The target is the CinA C-terminal domain-containing protein from Veillonellaceae.

Target sequence: MNNQYMKMNISHKNIEDLSKLLIEEIVNRNLLLCTAESCTGGLLAKILTDMPGSSVYFKGGIVAYWNEIKNKVLKVKQETLNRYTAVSSFVAIEMAIGVRKIYQCDLSIAITGYAGPGLGERGEEPGLVYIAISEPSGTQVYEEHFEGDRDSIRNKSVLKAMIHTLEYIYEFNLRR

Starting minibinder: MLRALRLKLGPNADVAIVSRDGDTAIVYIILYDPDDDDDTELYEATVIDLGDDDSFTVTDVTRL

Here is the predicted structure of the unmutated complex.
């Protein structure tokens, strides 16, 4: 498969058309999808379930704002939260692994970050977002630095998460 | 590399790529107790991809 051609095709889509492409690939590959969201507040799950019949491919999602929820529900280790804080590559990885195992899905997407307007716990600027894509063979995490206000950062996070997920699916020819 | 490493570690492990630079990756390895998923060991390691999906070298392993 020509990855450069696929990247060009992906980069020209708006959020609605991109979600339709992602859903088509997930359905065609017989994948069950789940999500774990923090700063996006369920926006990723909403976009992925806009189409009627979404229960065919979407198993569920968790919105985990408090570290307690990341720990107790998503099984993110307390030591990871203490050492790296909630907005980190390691916490994003553990969120994605956690939701995938809890829902027993084939593919998970996790998002944690600072959408603003306030600074992060250690002074981080708004727009620092980690996105993790997990499936049984492994996980990959992405560090993003988005510009804009809170709404823009949240929308860019969802858009980029879907882009990374499509690219992951194509690169590894993921299917059930 | 990721699939091969995951397979080599066995069914009680998870592997994640944290960063990548050329053929070198920093990975996060989670090892589970087979009798208790809540009892885990966490490692950071450097993996060098040798160009074959089954060929890689693991170095600089650090328990987190």
């Amino acid at each position: 498969m020509n990855n450069q051609y696929m990247k060009m095709n992906i980069s020209h889509k708006n959020i609605e058309d991109l979600s339709k492409l992602l859903i088509e690939e997930i359905v065609n590959r017989n994948l069950l999808l789940c999500t774990a969201e923090s700063c996006t507040g369920g926006l990723l799950a909403k976009i992925l379930t806009d189409m009627p019949g979404s229960s065919v491919y979407f198993k569920g999602g968790i919105v985990a704002y408090w570290n307690e929820i990341k720990n107790k529900v998503l099984k993110v280790k307390q030591e990871t939260l203490n050492r790296y804080t909630a907005v980190s590559s390691f916490v994003a990885i553990e969120m994605a692994i956690g939701v995938r195992k809890i829902y027993q899905c084939d593919l998970s997407i996790a998002i944690t970050g600072y959408a603003g307007p306030g600074l992060g716990e250690r002074g981080e600027e708004p727009g620092l977002v980690y996105i993790a894509i997990s499936e049984p063979s492994g996980t990959q995490v992405y560090e993003e630095h988005f510009e804009g206000d809170r709404d823009s950062i949240r929308n860019k996070s969802v858009l980029k998460a879907m882009i990374h997920t499509l690219e992951y699916i194509y690169e590894f020819n993921l299917r059930r | 590399m990721l699939r091969a490493l995951r397979l080599k570690l066995g069914p009680n492990a998870d592997v994640a790529i944290v960063s990548r630079d050329g053929d070198t990756a920093i990975v996060y390895i989670i090892l589970y107790d087979p009798d208790d998923d809540d009892d885990t060991e966490l490692y950071e390691a450097t993996v060098i991809d040798l160009g074959d999906d089954d060929s890689f070298t693991v170095t600089d392993v650090t328990r987190l």

Nothing here has been measured: every structure and every effect on binding is a model's prediction.

Q: Do the binder changes L2V, D14E and D37P make association with the target less stable?

A: No, predicted association becomes more stable, and this design becomes the incumbent, the best so far and the base for further changes. On the binder's first strand, E14 keeps the salt bridges D14 makes to target R100 and K101, and lies against K101 as well as I97. The extra reach may help, though it is not tested alone. Binder V2 loosens the first helix's contact with target G138, loop residue P37 gives up a faint touch on target K77, and binder Y32 trades its hydrogen bond to K101 for packing.

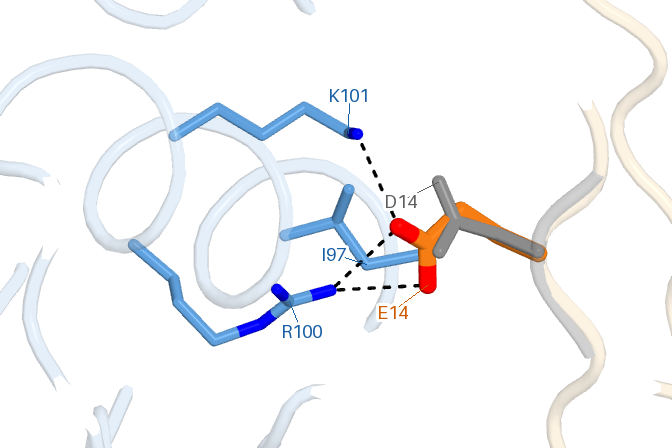
D14E beside target I97, R100 and K101, with the old side chain gray, the new one orange and target residues blue. Throughout, dashed lines are the polar contacts of just the one model drawn; the discussion ignores those that don't recur across predictions.

Q: Is V15P bad news for binding?

A: Yes, predicted binding suffers. This first-strand position keeps a backbone hydrogen bond with target T139, so the contacts do not explain the loss. Proline has no amide hydrogen and restricts the backbone, which may strain the strand.

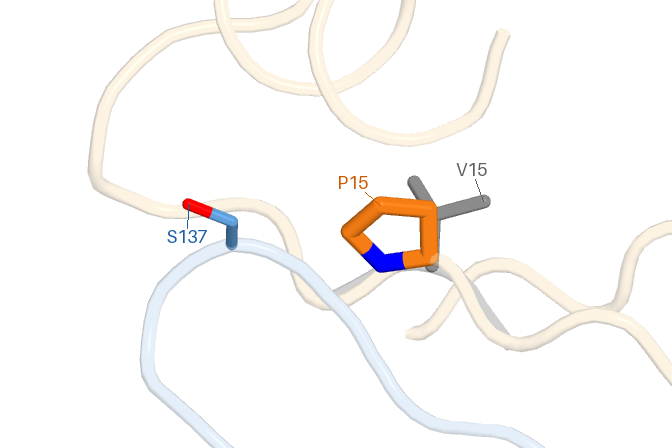
V15P near target S137.

Q: Is the interaction likely to be reinforced by R3M?

A: No, it is predicted to stay about as it is, and R3 remains. From the first helix, R3 forms a salt bridge with target E135, hydrogen bonds to S137 and rests against S137 and F172. Methionine keeps only the S137 packing, suggesting that the other contacts add little.

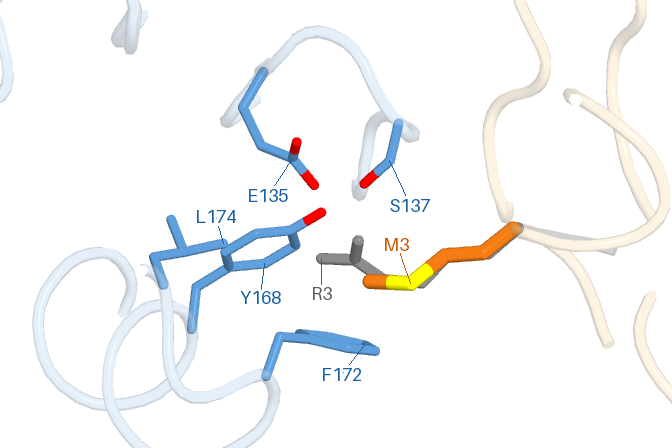
R3M with target E135, S137 and F172.

Q: Does the R3Q variant lose affinity for the target?

A: No, predicted affinity is roughly preserved, and the incumbent stands. Glutamine retains arginine's contacts with target S137 and F172 but, being neutral, loses the salt bridge to E135. Again the charge appears dispensable.

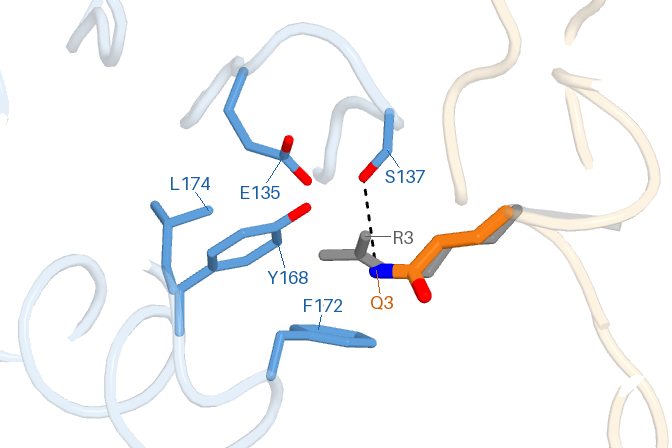
R3Q with target E135, S137 and F172.

Q: Does a design with E14K, I17R and L42F outperform the incumbent?

A: No, it is predicted to underperform by a wide margin. It cannot be placed reliably on the target, so its contacts are unknown. Lysine puts a positive charge where binder E14 pairs with target R100 and K101, making repulsion a plausible cause. Replacing binder I17, which pairs with the target's strand, or L42, at the edge of the interface, may also contribute.

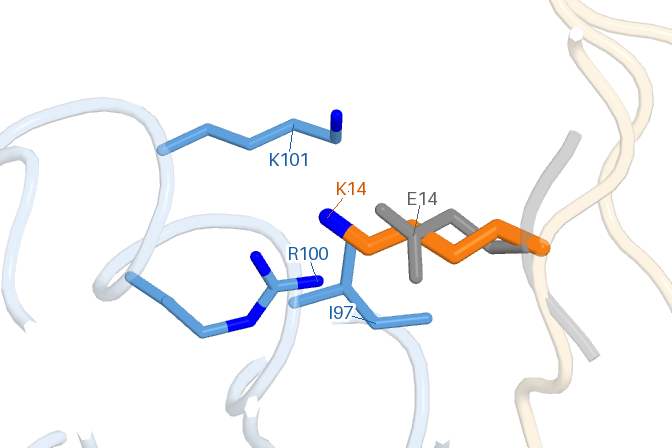
E14K laid onto the earlier design's pose, beside target I97, R100 and K101.

Q: Do V2L and L50H make the association less stable?

A: No, modelled association becomes more stable, and both changes carry forward. The restored leucine settles against target G138, which valine only grazes, and binder V18 gains contact with target F90. Loop position 50 has no lasting target contact before or after. The longer reach at position 2 is a tempting explanation, but the two changes cannot be separated.

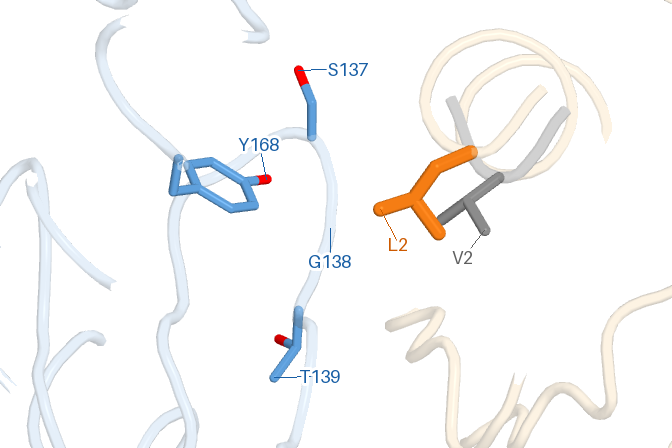
V2L near target S137, G138 and T139.

Q: Plainly put, is L42Q bad news for binding?

A: No, good news: predicted binding rises, and Q42 joins the incumbent. On the binder's third strand, leucine skims target E79 and T80, while glutamine skims K77. Such light contacts explain little, although a polar side chain may suit these polar surroundings better than a greasy one.

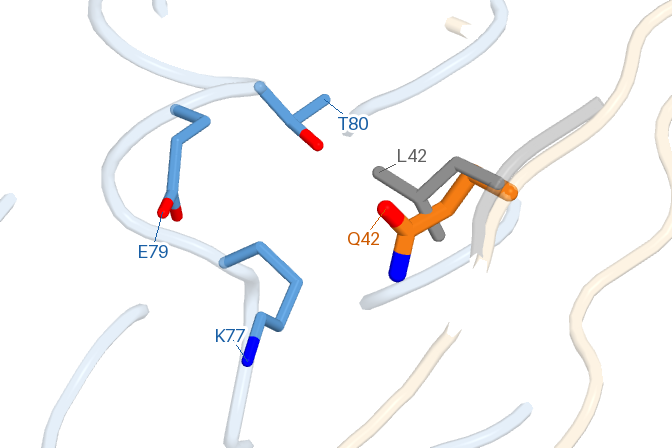
L42Q near target K77, E79 and T80.

Q: Is the interaction likely to be reinforced by E14K alone?

A: No, it is predicted to be severely undermined. Binder E14 lies against target I97 and K101 and forms salt bridges with R100 and K101, whereas the lysine design finds no dependable placement. This charge reversal is enough by itself, probably because it sets three positive side chains together.

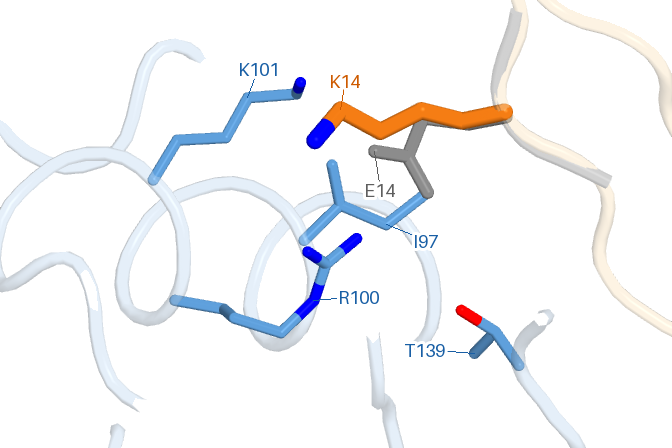
E14K laid onto the earlier design's pose, with target I97, R100, K101 and T139.

Q: Does the variant with R3F and V18K lose affinity?

A: Yes, much of the predicted affinity is lost. F3 rests on target S137 as arginine does. First-strand V18 lightly meets target S89, F90, I93 and V141, while lysine grazes only V141. The binder shifts, gaining contacts that include a salt bridge from its R20 to target E171, but losing the one from its E14 to target R100. Since position 3 tolerates other changes, a charge beside this largely hydrophobic patch is the likelier cause.

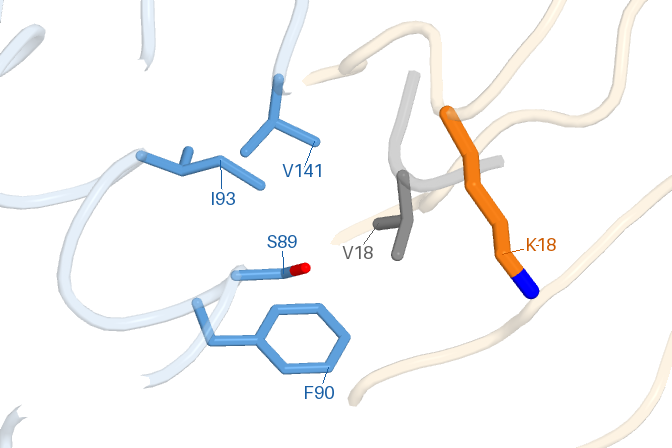
V18K with target S89, F90, I93 and V141.

Q: Is it fair to say that a design with E14N and Y28W outperforms the incumbent?

A: No, its computed binding falls far short, and no reliable bound arrangement emerges. Asparagine lacks the charge that pairs E14 with target R100 and K101. On the binder's second strand, Y28 lies against target F90, I93 and E94 and hydrogen bonds to E94; tryptophan is bulkier and has no hydroxyl. Either change could be responsible.

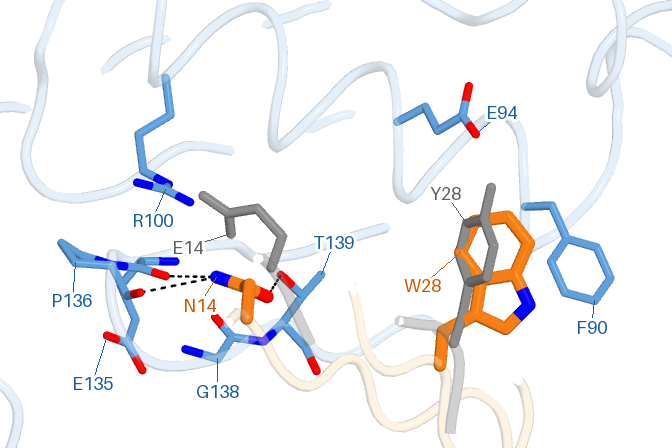
E14N and Y28W with target residues including F90, E94 and R100.

Q: Do E14T, D53A and V61L make the association less stable?

A: Yes, predicted association becomes far less stable. T14 loses both salt bridges and merely brushes target I97. Binder loop positions 53 and 61 make no consistent target contact in either form, so suspicion falls on the missing acid at 14, though effects on the binder's own fold remain possible.

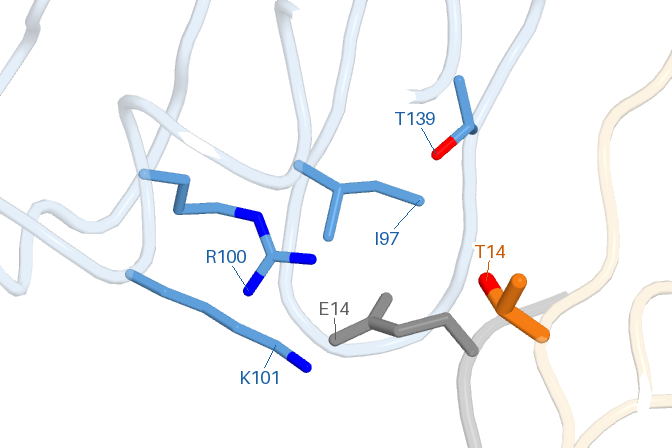
E14T beside target I97, R100 and K101.

Q: Are L2N and T40W bad news for binding?

A: Yes, predicted binding suffers badly. N2 swaps packing on target G138 for a hydrogen bond to the T139 backbone. On the third strand, W40 packs against target K77 and makes a backbone hydrogen bond to it, where threonine hardly reaches. Binder D38 loses its own bond to K77, while binder Q42 gains bonds to target T80 and E94. These added contacts leave the large loss unexplained.

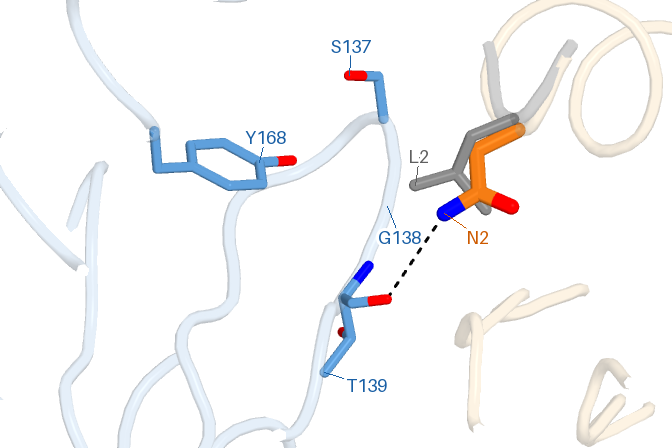
L2N near target S137, G138 and T139.

Q: Is the interaction likely to be reinforced by E14D, V15P and Q42L?

A: No, it is expected to be greatly undermined. The shorter D14 keeps a salt bridge to target K101 but misses R100, and binder Y32 also loses its packing on K101. P15 keeps the backbone bond to target T139 and adds contact with G138, while L42 grazes target Y84 and F90 instead of K77. Proline at 15 and leucine at 42 each fare worse in single comparisons, so aspartate's share is uncertain.

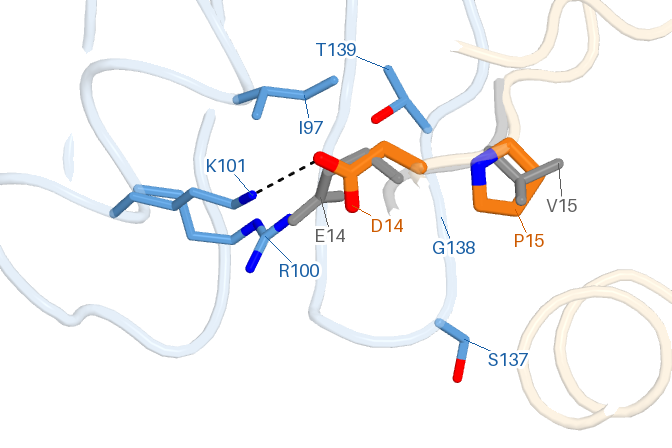
E14D and V15P with target R100, K101, G138 and T139.

Q: Does the variant with A16L and Y28L lose affinity?

A: Yes, predicted affinity drops sharply, and the binder has no trustworthy placement. In the incumbent, the small first-strand A16 fits against target I93 and T139, and binder Y28 also leans on I93. Leucine may overfill the first site while removing the ring and the hydrogen bond to target E94 at the second.

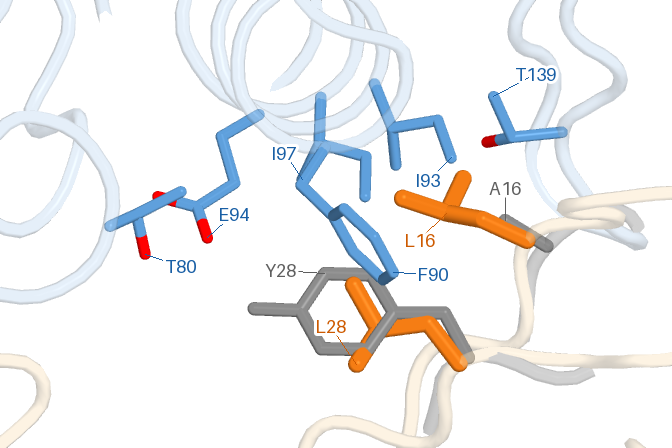
Y28L and A16L laid onto the earlier design's pose, with target F90, I93, E94 and T139.

Q: Does a design with A16H and D38E outperform the incumbent?

A: No, it underperforms heavily in the prediction. H16 keeps alanine's contacts and adds packing on target I97 and a hydrogen bond to T139. However, binder L2, R3 and E14 lose their packing on target G138, S137 and I97 respectively, as if the ring wedges the partners apart. In the binder's loop, E38 also loses the backbone hydrogen bond to target K77, so both changes may matter.

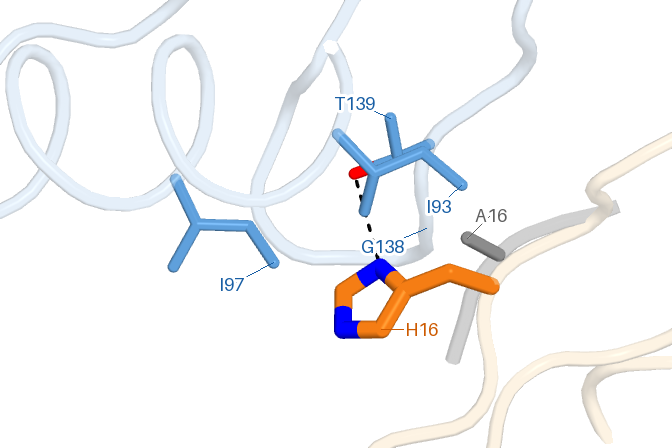
A16H with target I93, I97, G138 and T139.

Q: Do V15P and I17S make the association less stable?

A: Yes, modelled association becomes much less stable. Both first-strand positions keep their backbone bonds to the target, 15 with T139 and 17 with T139 and V141, and binder Y32 and T40 even gain contacts. None of this accounts for the loss. Serine favors strands less than isoleucine does, which may compound the cost of proline.

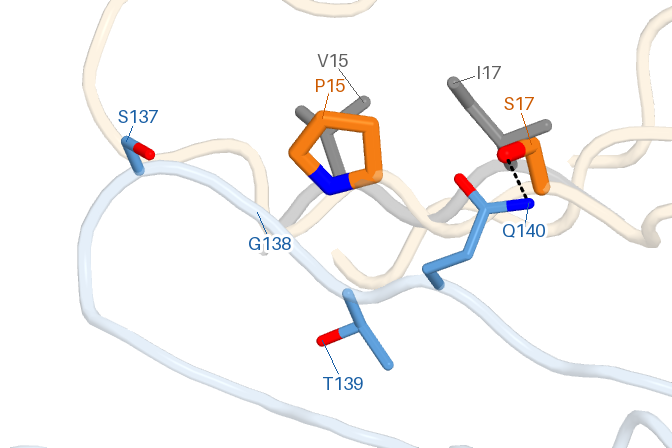
I17S and V15P along target S137, G138, T139 and Q140.

Q: Is A16T by itself bad news for binding?

A: Yes, predicted binding suffers greatly. Threonine touches target Q140 and V141 in addition to alanine's partners, I93 and T139. Yet binder I17 loses its backbone bond to V141, and binder R6 leaves target S137. Even a small branched side chain appears to crowd the pairing of the strands.

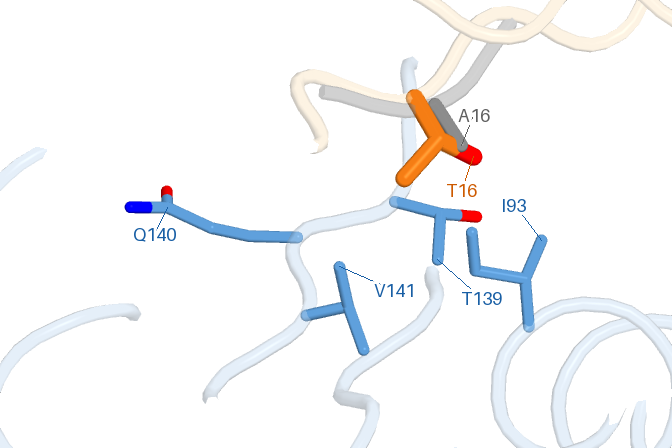
A16T with target I93, T139, Q140 and V141.

Q: Is the interaction likely to be reinforced by L2T?

A: No, the prediction leaves it about the same, and L2 stays. Threonine trades packing on target G138 for a hydrogen bond to the S137 backbone, and binder R3 gains a backbone bond there too. These may offset the lost packing, so position 2 need not be hydrophobic.

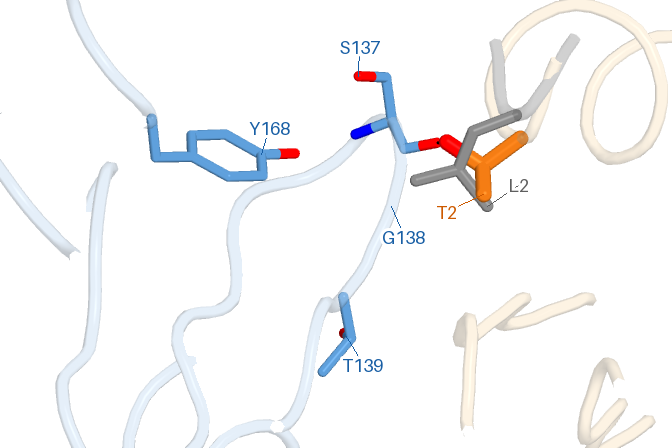
L2T near target S137, G138 and T139.

Q: Does the variant with R6Y and A16T lose affinity?

A: Yes, the predicted loss is large. In the first helix, Y6 keeps arginine's contact with target S137 and adds P136, while T16 again spreads onto target Q140 and V141. Binder V18 and R20 gain contacts, but binder Y28 loses its hold on target E94, and binder R3 leaves S137. A16T alone is costly enough to explain this, leaving the effect of R6Y unknown.

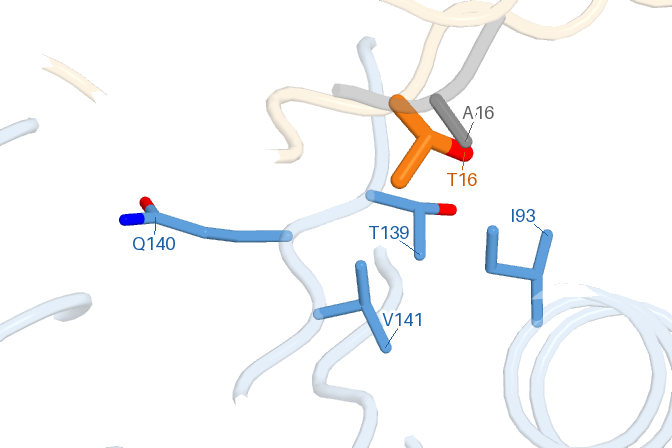
A16T in the design that also carries R6Y, beside target I93, T139, Q140 and V141.

The best design overall carries D14E, D37P, L42Q and L50H, with position 2 back at its original leucine. It has a confidently modelled interface and is predicted to bind far better than the start.

Final sequence: MLRALRLKLGPNAEVAIVSRDGDTAIVYIILYDPDDPDDTEQYEATVIDHGDDDSFTVTDVTRL

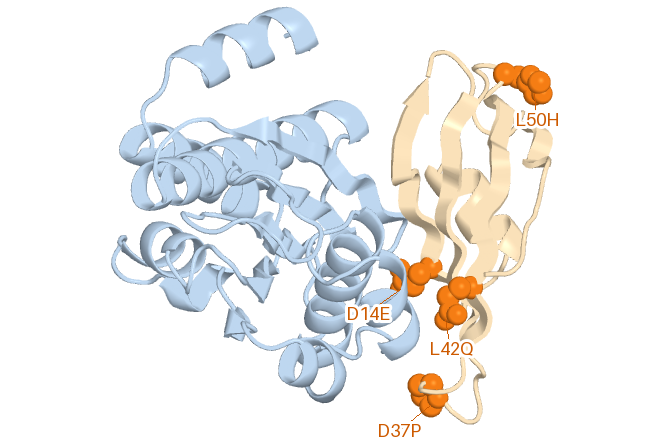
The whole final complex, with the target pale blue, the binder pale orange and side chains that differ from the start as orange spheres.

The predictions favor a binder whose first strand pairs, through the backbones of V15 and I17, with target T139 and V141. Between them, position 16 does best as a small alanine against target I93 and T139. Binder position 14 favors an acid, with glutamate reaching both target R100 and K101. Binder Y28 covers target F90 and I93 and hydrogen bonds to E94, and seems worth keeping, although it is never changed alone.

Around this core, binder L2, R3 and R6 rest on the target loop at S137 and G138, binder Y32 meets target K101, and binder D38 bonds to target K77. On the binder, position 2 tolerates threonine, position 3 accepts methionine or glutamine, and position 42 prefers glutamine to leucine. The predictions argue against proline at 15, anything larger than alanine at 16 and a positive charge at 14, and, less directly, against a neutral residue at 14 or lysine at 18.